# Mutating a nanobody against XisI

The target is the XisI protein from Roseofilum.

Target sequence: MATLEHLRSAVIQILEELYHYNTSRQEKDVFSEIILDKERDHYLLLDVGWKGKQYIYDSFIHMDIKDGKIWVQRNFTDVDLGEKLAAMGVKKQDIVLGLHSPFIRQFSDYGGV

Starting nanobody, numbered sequentially along the chain: QVQLVESGGGLVRPGGSLRLSCAASGSDFDIYAMGWYRQAPGKQRELVARITAVGTTLYADSVKGRFTISRDNAKNAVYLQMNSLKPEDTAVYYCNADRLFNPAENYWGQGTQVTVSS

In silico complex, binder last:
């Protein structure tokens, strides 16, 4: 079983890798912000700015750690966060796809709370 | 395309040290996250350590404080310094290269055997 420190490190590494990728490809006047709340275990990556006349404020990744489980609350990327976390040593039963209803979670290899 | 070749495995007594090396060939080594995984007989492959392209490290709880991952982008190499080895560390160790935003780019070496025994 992975410790809370391991769970935090895995989540943070994923967000940092995606943050670095985004900043290397960042559109003019749109930038990524990484939010790491280690006290309450809320972890976000979002875009803020302007694309022409359109205001951008889009949290595209959101993960929480609750009761020894990583909750994937939002994932607007092509990255399979569940499989990536598993490859980083997080047991699949300790990963909850929070962006799916409790009913849908029952049909996956991931945890169903 | 990345090809990975591990070296440095062998037989060592408990409490000993080994240093594994992984030589990468191909383009764009410096954009990959690199990792060491291990697989003991009858067990699933597990993460040992991972280092991002910018040097941020992650360790399995079982090796934290004893193992150190590092990379040398000029030499296209990643290393695993293994100290205070225990019999439980006995496994085939595999080098891995991946990119989060391109899951098709996930490359593995052939592995190197580490045996910790009296």
């Amino acid at each position: 079983m992975a410790t809370l420190e391991h769970l935090r490190s895995a989540v943070i590494q994923i967000l940092e890798e995606l943050y670095h990728y985004n900043t290397s490809r960042q559109e003019k006047d749109v930038f990524s912000e990484i939010i790491l709340d280690k006290e309450r275990d809320h972890y976000l990556l979002l875009d803020v700015g302007w694309k022409g006349k359109q205001y951008i404020y889009d949290s595209f990744i959101h993960m929480d750690i609750k009761d020894g489980k990583i909750w994937v609350q939002r994932n607007f990327t092509d990255v399979d966060l569940g499989e990536k976390l598993a490859a980083m040593g997080v047991k699949k039963q300790d990963i909850v796809l929070g962006l799916h209803s409790p009913f849908i979670r029952q049909f996956s290899d991931y945890g169903g709370v | 395309q990345v090809q990975l070749v591990e070296s440095g495995g062998g037989l060592v007594r408990p409490g000993g040290s080994l240093r594994l090396s992984c030589a990468a060939s191909g383009s764009d080594f410096d954009i990959y996250a690199m990792g060491w995984y291990r697989q003991a007989p009858g067990k699933q492959r597990e993460l040992v350590a991972r280092i991002t392209a910018v040097g941020t490290t992650l360790y399995a709880d079982s090796v934290k404080g004893r193992f150190t991952i590092s990379r040398d982008n000029a030499k296209n190499a990643v290393y695993l310094q293994m100290n205070s080895l225990k019999p439980e560390d006995t496994a085939v160790y595999y080098c891995n290269a991946d990119r989060l935003f391109n899951p098709a780019e996930n490359y593995w070496g052939q592995g190197t055997q580490v045996t910790v025994s009296s």

All structures and outcomes here come from computation, not measurement.

## Y59I + N102S

With Y59I + N102S, predicted binding is stronger. In CDR2, Y59 makes a backbone hydrogen bond to target H6, which I59 only grazes. CDR3 position 102 has no lasting contact either way. Binder R50 gains a backbone hydrogen bond to target Q13, but some packing is lost elsewhere, leaving the improvement unexplained. This mutant becomes the working design.

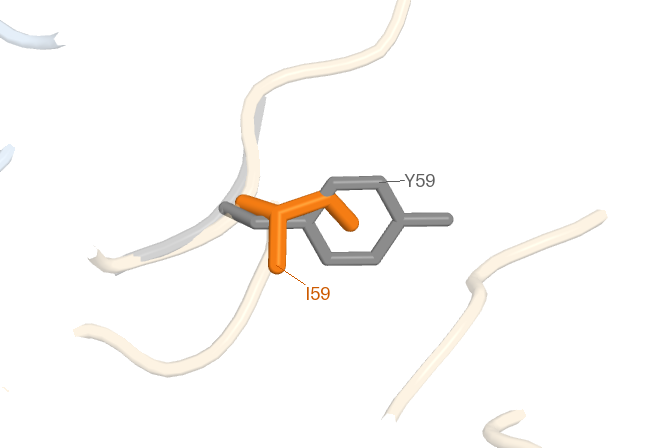
Y59I, with old side chains gray, new ones orange and target residues blue in close-ups, though none is near enough to draw here. Dashes in these pictures mark polar contacts in a single prediction; a bond that most other predictions lack is treated as absent in the text.

## A33V + R50I

Predicted affinity falls sharply with A33V + R50I, and no reliable complex emerges. CDR1's A33 barely reaches target E17, whereas CDR2's R50 forms a salt bridge with it, hydrogen-bonds to target Q13 and packs against M88. Isoleucine cannot supply those polar side-chain interactions, making it the likelier cause.

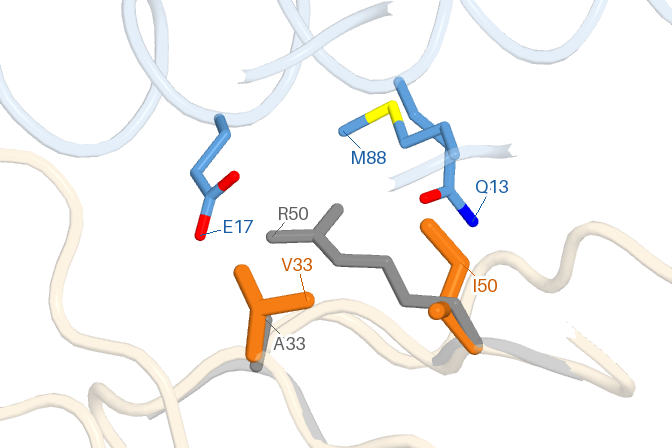
R50I and A33V overlaid on the earlier pose, with target Q13, E17 and M88.

## A53V + R99Y

The A53V + R99Y mutant is predicted to bind better and is carried forward. In CDR2, valine reaches target H20, where alanine has no steady contact. In CDR3, R99 only brushes target K84, while Y99 makes a backbone hydrogen bond to it. Added packing and the removal of a positive charge near lysine could both contribute.

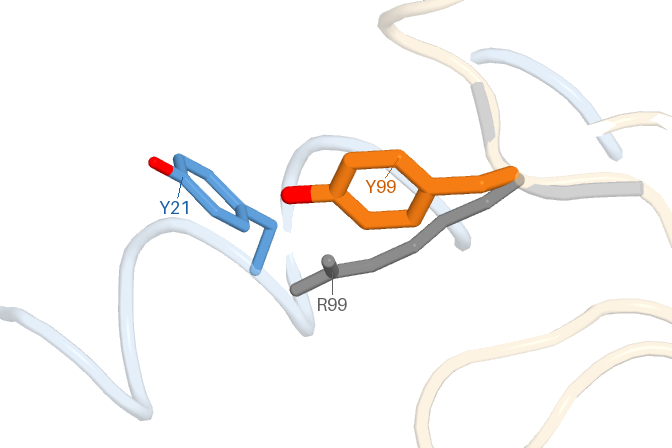
R99Y beside target Y21.

## T57P

T57P is predicted to be advantageous and joins the working design. Both residues barely meet target Q13, and binder R50 loses its backbone hydrogen bond there, so contacts do not explain the gain. Proline may help by stiffening the CDR2 backbone.

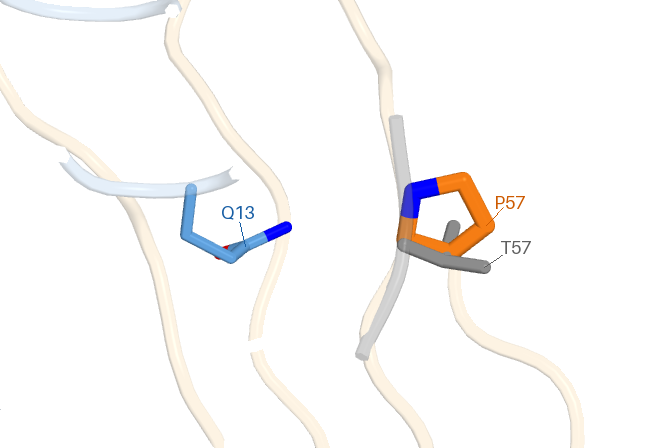
T57P beside target Q13.

## T56S + L100F + F101Y

Predicted binding is weaker for T56S + L100F + F101Y. Serine keeps the CDR2 hydrogen bonds to target Q13 and E16 but, lacking threonine's methyl group, stops packing against E16. In CDR3, F100 adds packing with target I14 and K84, while Y101 hydrogen-bonds to the E17 backbone and leaves D78. Binder Y99 loses its bond to target K84. No single cause stands out, and the working design stays.

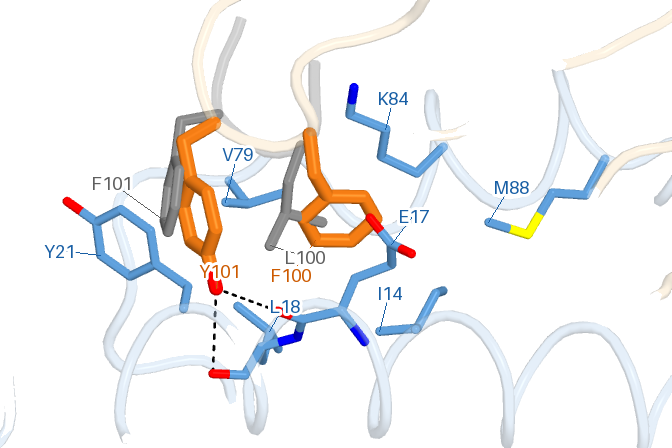
L100F and F101Y among target I14, E17, L18, Y21, V79, K84 and M88.

## V54N + T56Y

Together, V54N + T56Y are predicted to be harmful. CDR2's V54 rests against target E16 and H20, whereas polar asparagine hardly reaches E16. Y56 keeps the backbone hydrogen bond to target Q13 and packs against I12 and Q13, but forfeits threonine's hydrogen bond to E16. The looser hold on this helix may account for the decline.

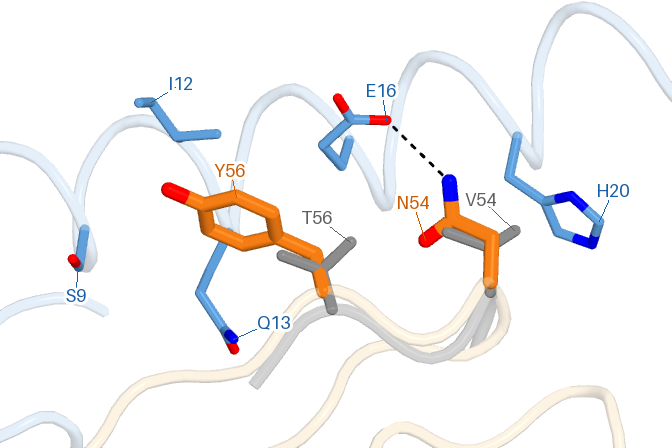
T56Y and V54N with target S9, I12, Q13, E16 and H20.

## R50L + T56L

R50L + T56L is predicted to bind far worse, with no dependable pose. The original CDR2 side chains offer polar partners to target Q13, E16 and E17. Two leucines would leave that polar stretch facing hydrocarbon, a plausible reason for the loss.

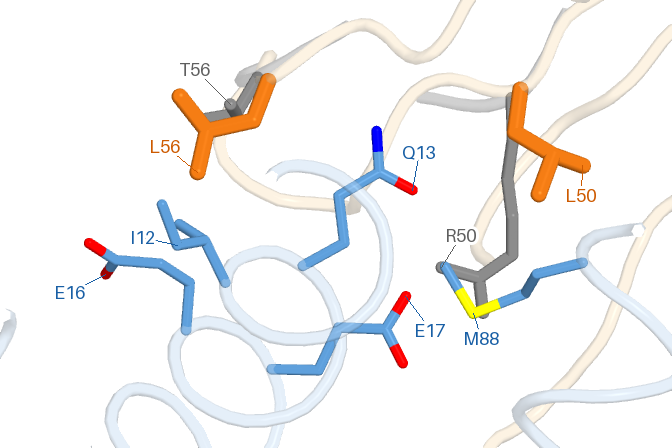
T56L and R50L with target I12, Q13, E16, E17 and M88.

## T56N + P57M + L58Y

For T56N + P57M + L58Y, predicted affinity drops steeply and the binding mode becomes uncertain. CDR2's L58 lies against target H6, S9, A10 and Q13, where tyrosine may be too bulky. The mutant also replaces the threonine bonded to target E16 and the previously favorable proline, so the causes cannot be separated.

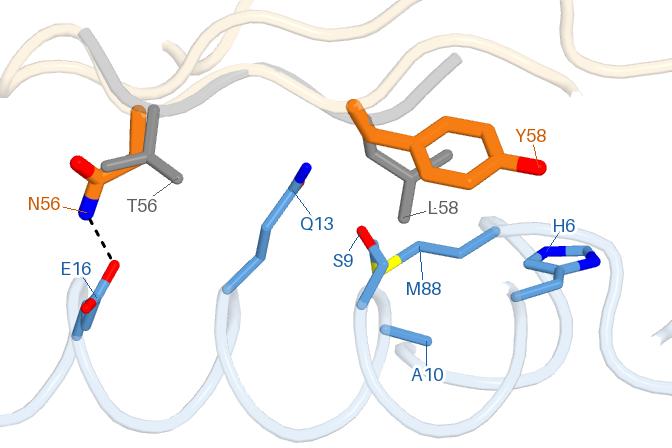
L58Y and T56N with target H6, S9, A10, Q13, E16 and M88.

## A33Y + L100D

The pair A33Y + L100D is predicted to be severely damaging, and no credible pose remains. CDR3's L100 packs against target E17, L18 and V79. Aspartate would put a negative charge beside a glutamate and two hydrophobic residues. Tyrosine at CDR1 position 33 might also crowd target E17.

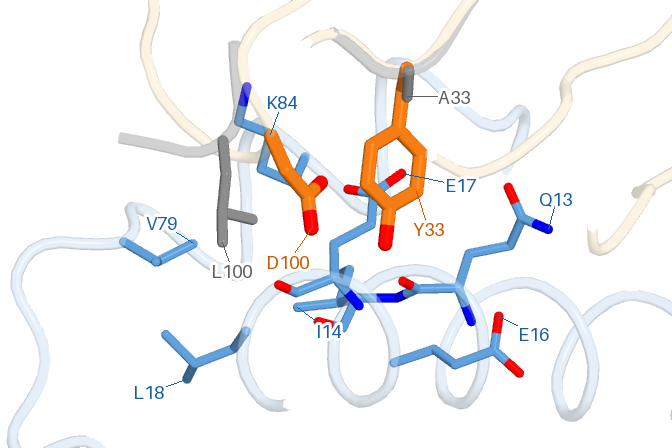
L100D and A33Y overlaid on the earlier pose, with target I14, E17, L18, V79 and K84.

## V54T + P57Y + D98W

Predicted binding is much weaker with V54T + P57Y + D98W, whose placement is unreliable. Tryptophan cannot replace the salt bridge between CDR3's D98 and target K84. Meanwhile, CDR2 loses its proline and gains a hydroxyl where valine packs against target E16 and H20. Any of these could matter.

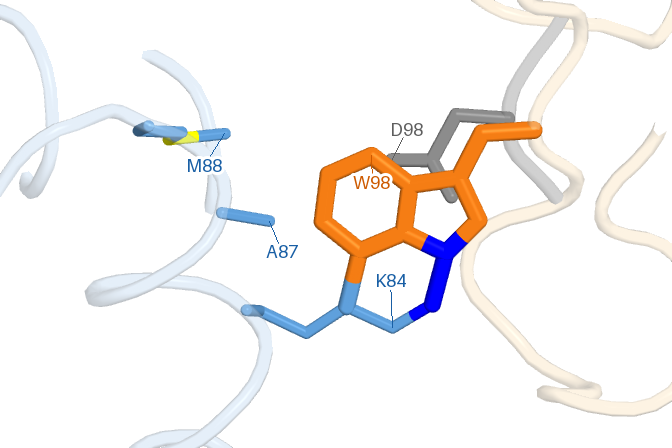
D98W with target K84, A87 and M88.

## R50L + L100Y

With R50L + L100Y, predicted affinity falls heavily and no convincing complex forms. Leucine again removes the arginine's polar links to target Q13 and E17. Tyrosine might fit poorly near target L18 and V79, but the accompanying R50L prevents a separate verdict.

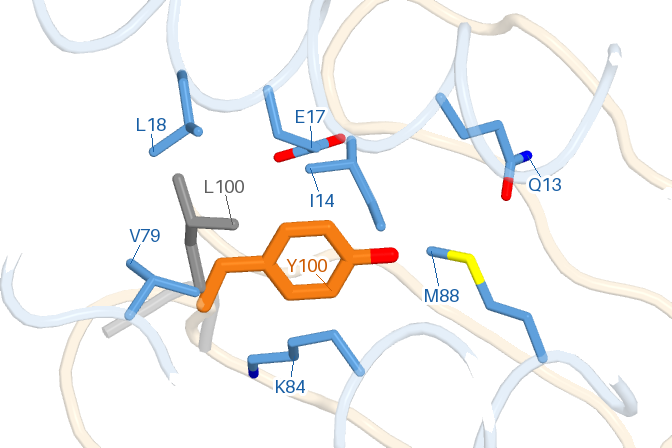
L100Y with target Q13, I14, E17, L18, V79, K84 and M88.

## L58A + D98N

The L58A + D98N mutant is predicted to bind much worse, without a trustworthy pose. Alanine would cover little of the surface that L58 occupies on target H6, S9, A10 and Q13. Asparagine preserves D98's size but removes the charge that pairs with target K84. Both losses may contribute.

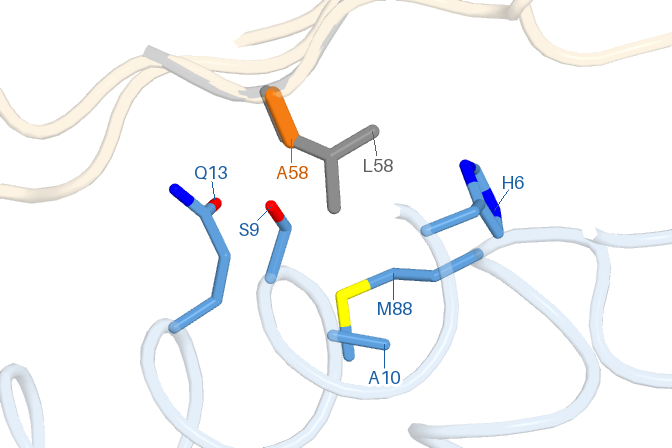
L58A overlaid on the earlier pose, with target H6, S9, A10, Q13 and M88.

## L58S + L100G

L58S + L100G is predicted to be very harmful and leaves the pose unresolved. One leucine sits against target A10 and its neighbors, the other against target L18 and V79. Serine and glycine probably leave both sites underfilled.

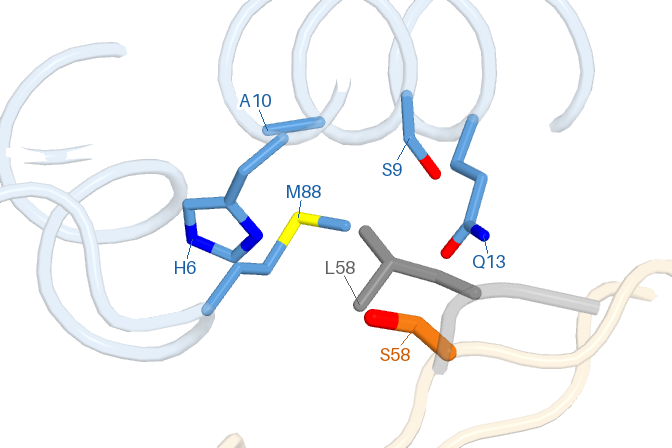
L58S with target H6, S9, A10, Q13 and M88.

## V53A + Y99R

Reverting through V53A + Y99R makes predicted binding weaker. Alanine loses the packing against target H20. Arginine loses the backbone hydrogen bond to target K84 and lies near target R25, where like charges may repel. This supports keeping V53 and Y99, without showing which matters more.

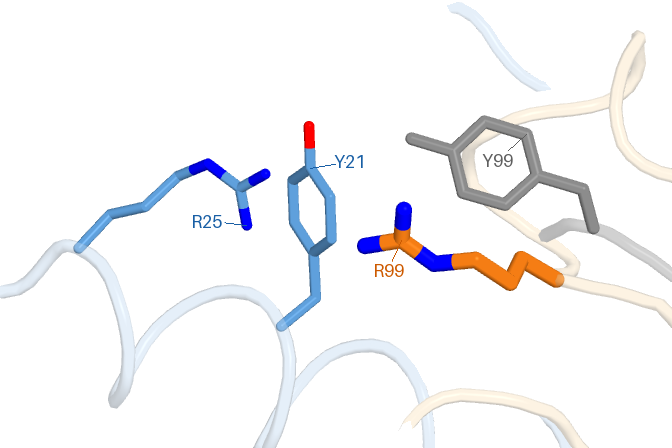
Y99R with target Y21 and R25.

## V54L

V54L is predicted to be tolerated, with essentially no change. Leucine keeps valine's contact with target H20 but not with E16, suggesting that this CDR2 position accepts either aliphatic residue. The working design retains valine.

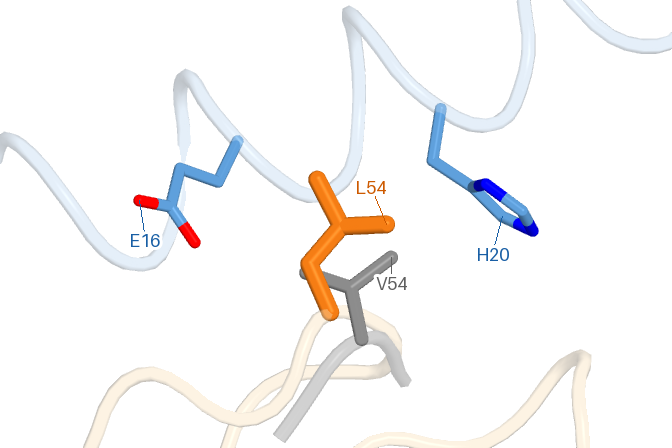
V54L with target E16 and H20.

## V54L + L100W + A104S

Predicted affinity rises with V54L + L100W + A104S, which becomes the working design. L54 now packs against both target E16 and H20, and CDR3 position 104 still has no steady contact. Tryptophan keeps leucine's packing with target E17 and V79 and adds I14 and K84, giving up L18 and the backbone bond to K84. Elsewhere, binder V53 gains a backbone hydrogen bond to target E17, while R50 loses its salt bridge and framework Y37 its bond to target A87.

Since V54L alone is neutral, the broad indole ring is a plausible contributor. It is not tested alone, however, and F100 also reaches target I14 and K84 in a mutant predicted to bind worse.

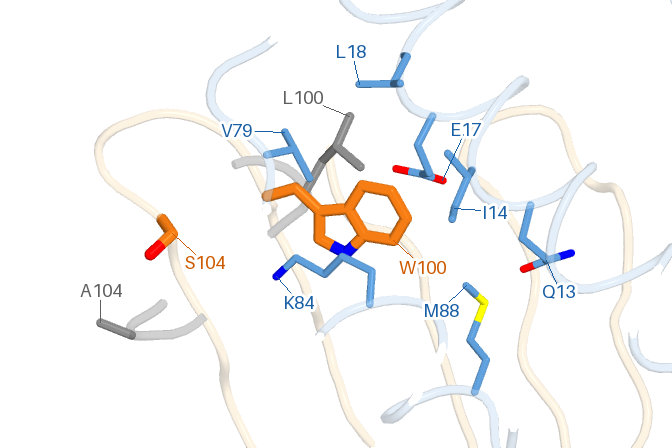
L100W and A104S with target Q13, I14, E17, L18, V79, K84 and M88.

## Y32L + T52I + W100P

Y32L + T52I + W100P is predicted to bind far worse, and its pose is in doubt. CDR1's Y32 has no lasting contact, but CDR2's T52 hydrogen-bonds to target E16, which isoleucine's side chain cannot do. Proline removes the ring spanning target I14, E17, V79 and K84 and may distort CDR3.

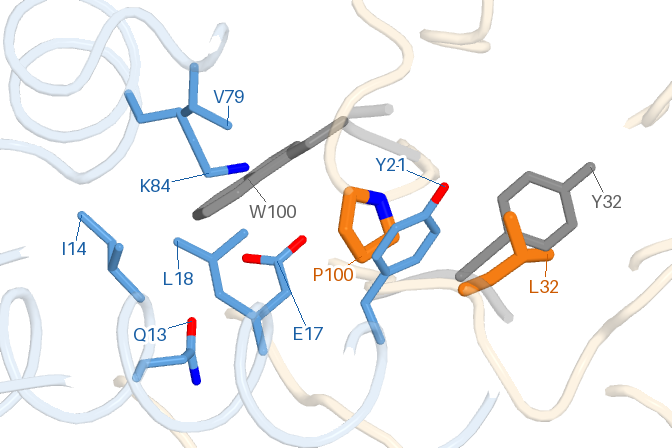
W100P and Y32L with target Q13, I14, E17, L18, Y21, V79 and K84.

## The final design and what XisI favors

The best design carries A53V + V54L + T57P + Y59I + R99Y + L100W + N102S + A104S. It is predicted to bind far better than the start, with a confidently modelled interface.

Final sequence: QVQLVESGGGLVRPGGSLRLSCAASGSDFDIYAMGWYRQAPGKQRELVARITVLGTPLIADSVKGRFTISRDNAKNAVYLQMNSLKPEDTAVYYCNADYWFSPSENYWGQGTQVTVSS

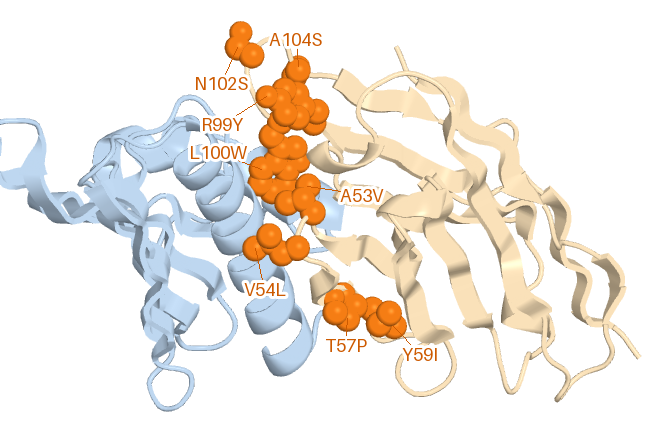
The final complex, with the target pale blue, the binder pale orange and mutated side chains as orange spheres.

The predictions favor a CDR2 that combines polar partners with aliphatic packing along the target's first helix. Binder R50 hydrogen-bonds to target Q13, and threonines 52 and 56 to E16. Binder V53 and L54 cover target H20, L58 fits against H6, S9, A10, Q13 and M88, and proline suits binder position 57.

In CDR3, the predictions favor large hydrophobic side chains: W100 against target I14, E17, V79 and K84, and F101 against L18, Y21 and V79. Framework L47, D61 and K64, never varied, meet target M88, T3 and E5 respectively.

The changes to avoid are aliphatic replacements for R50, loss of either CDR2 threonine or D98, much smaller or bulkier residues at 58, arginine at 99, and aspartate, glycine or proline at 100. All come from combined mutations, so each warning is an inference.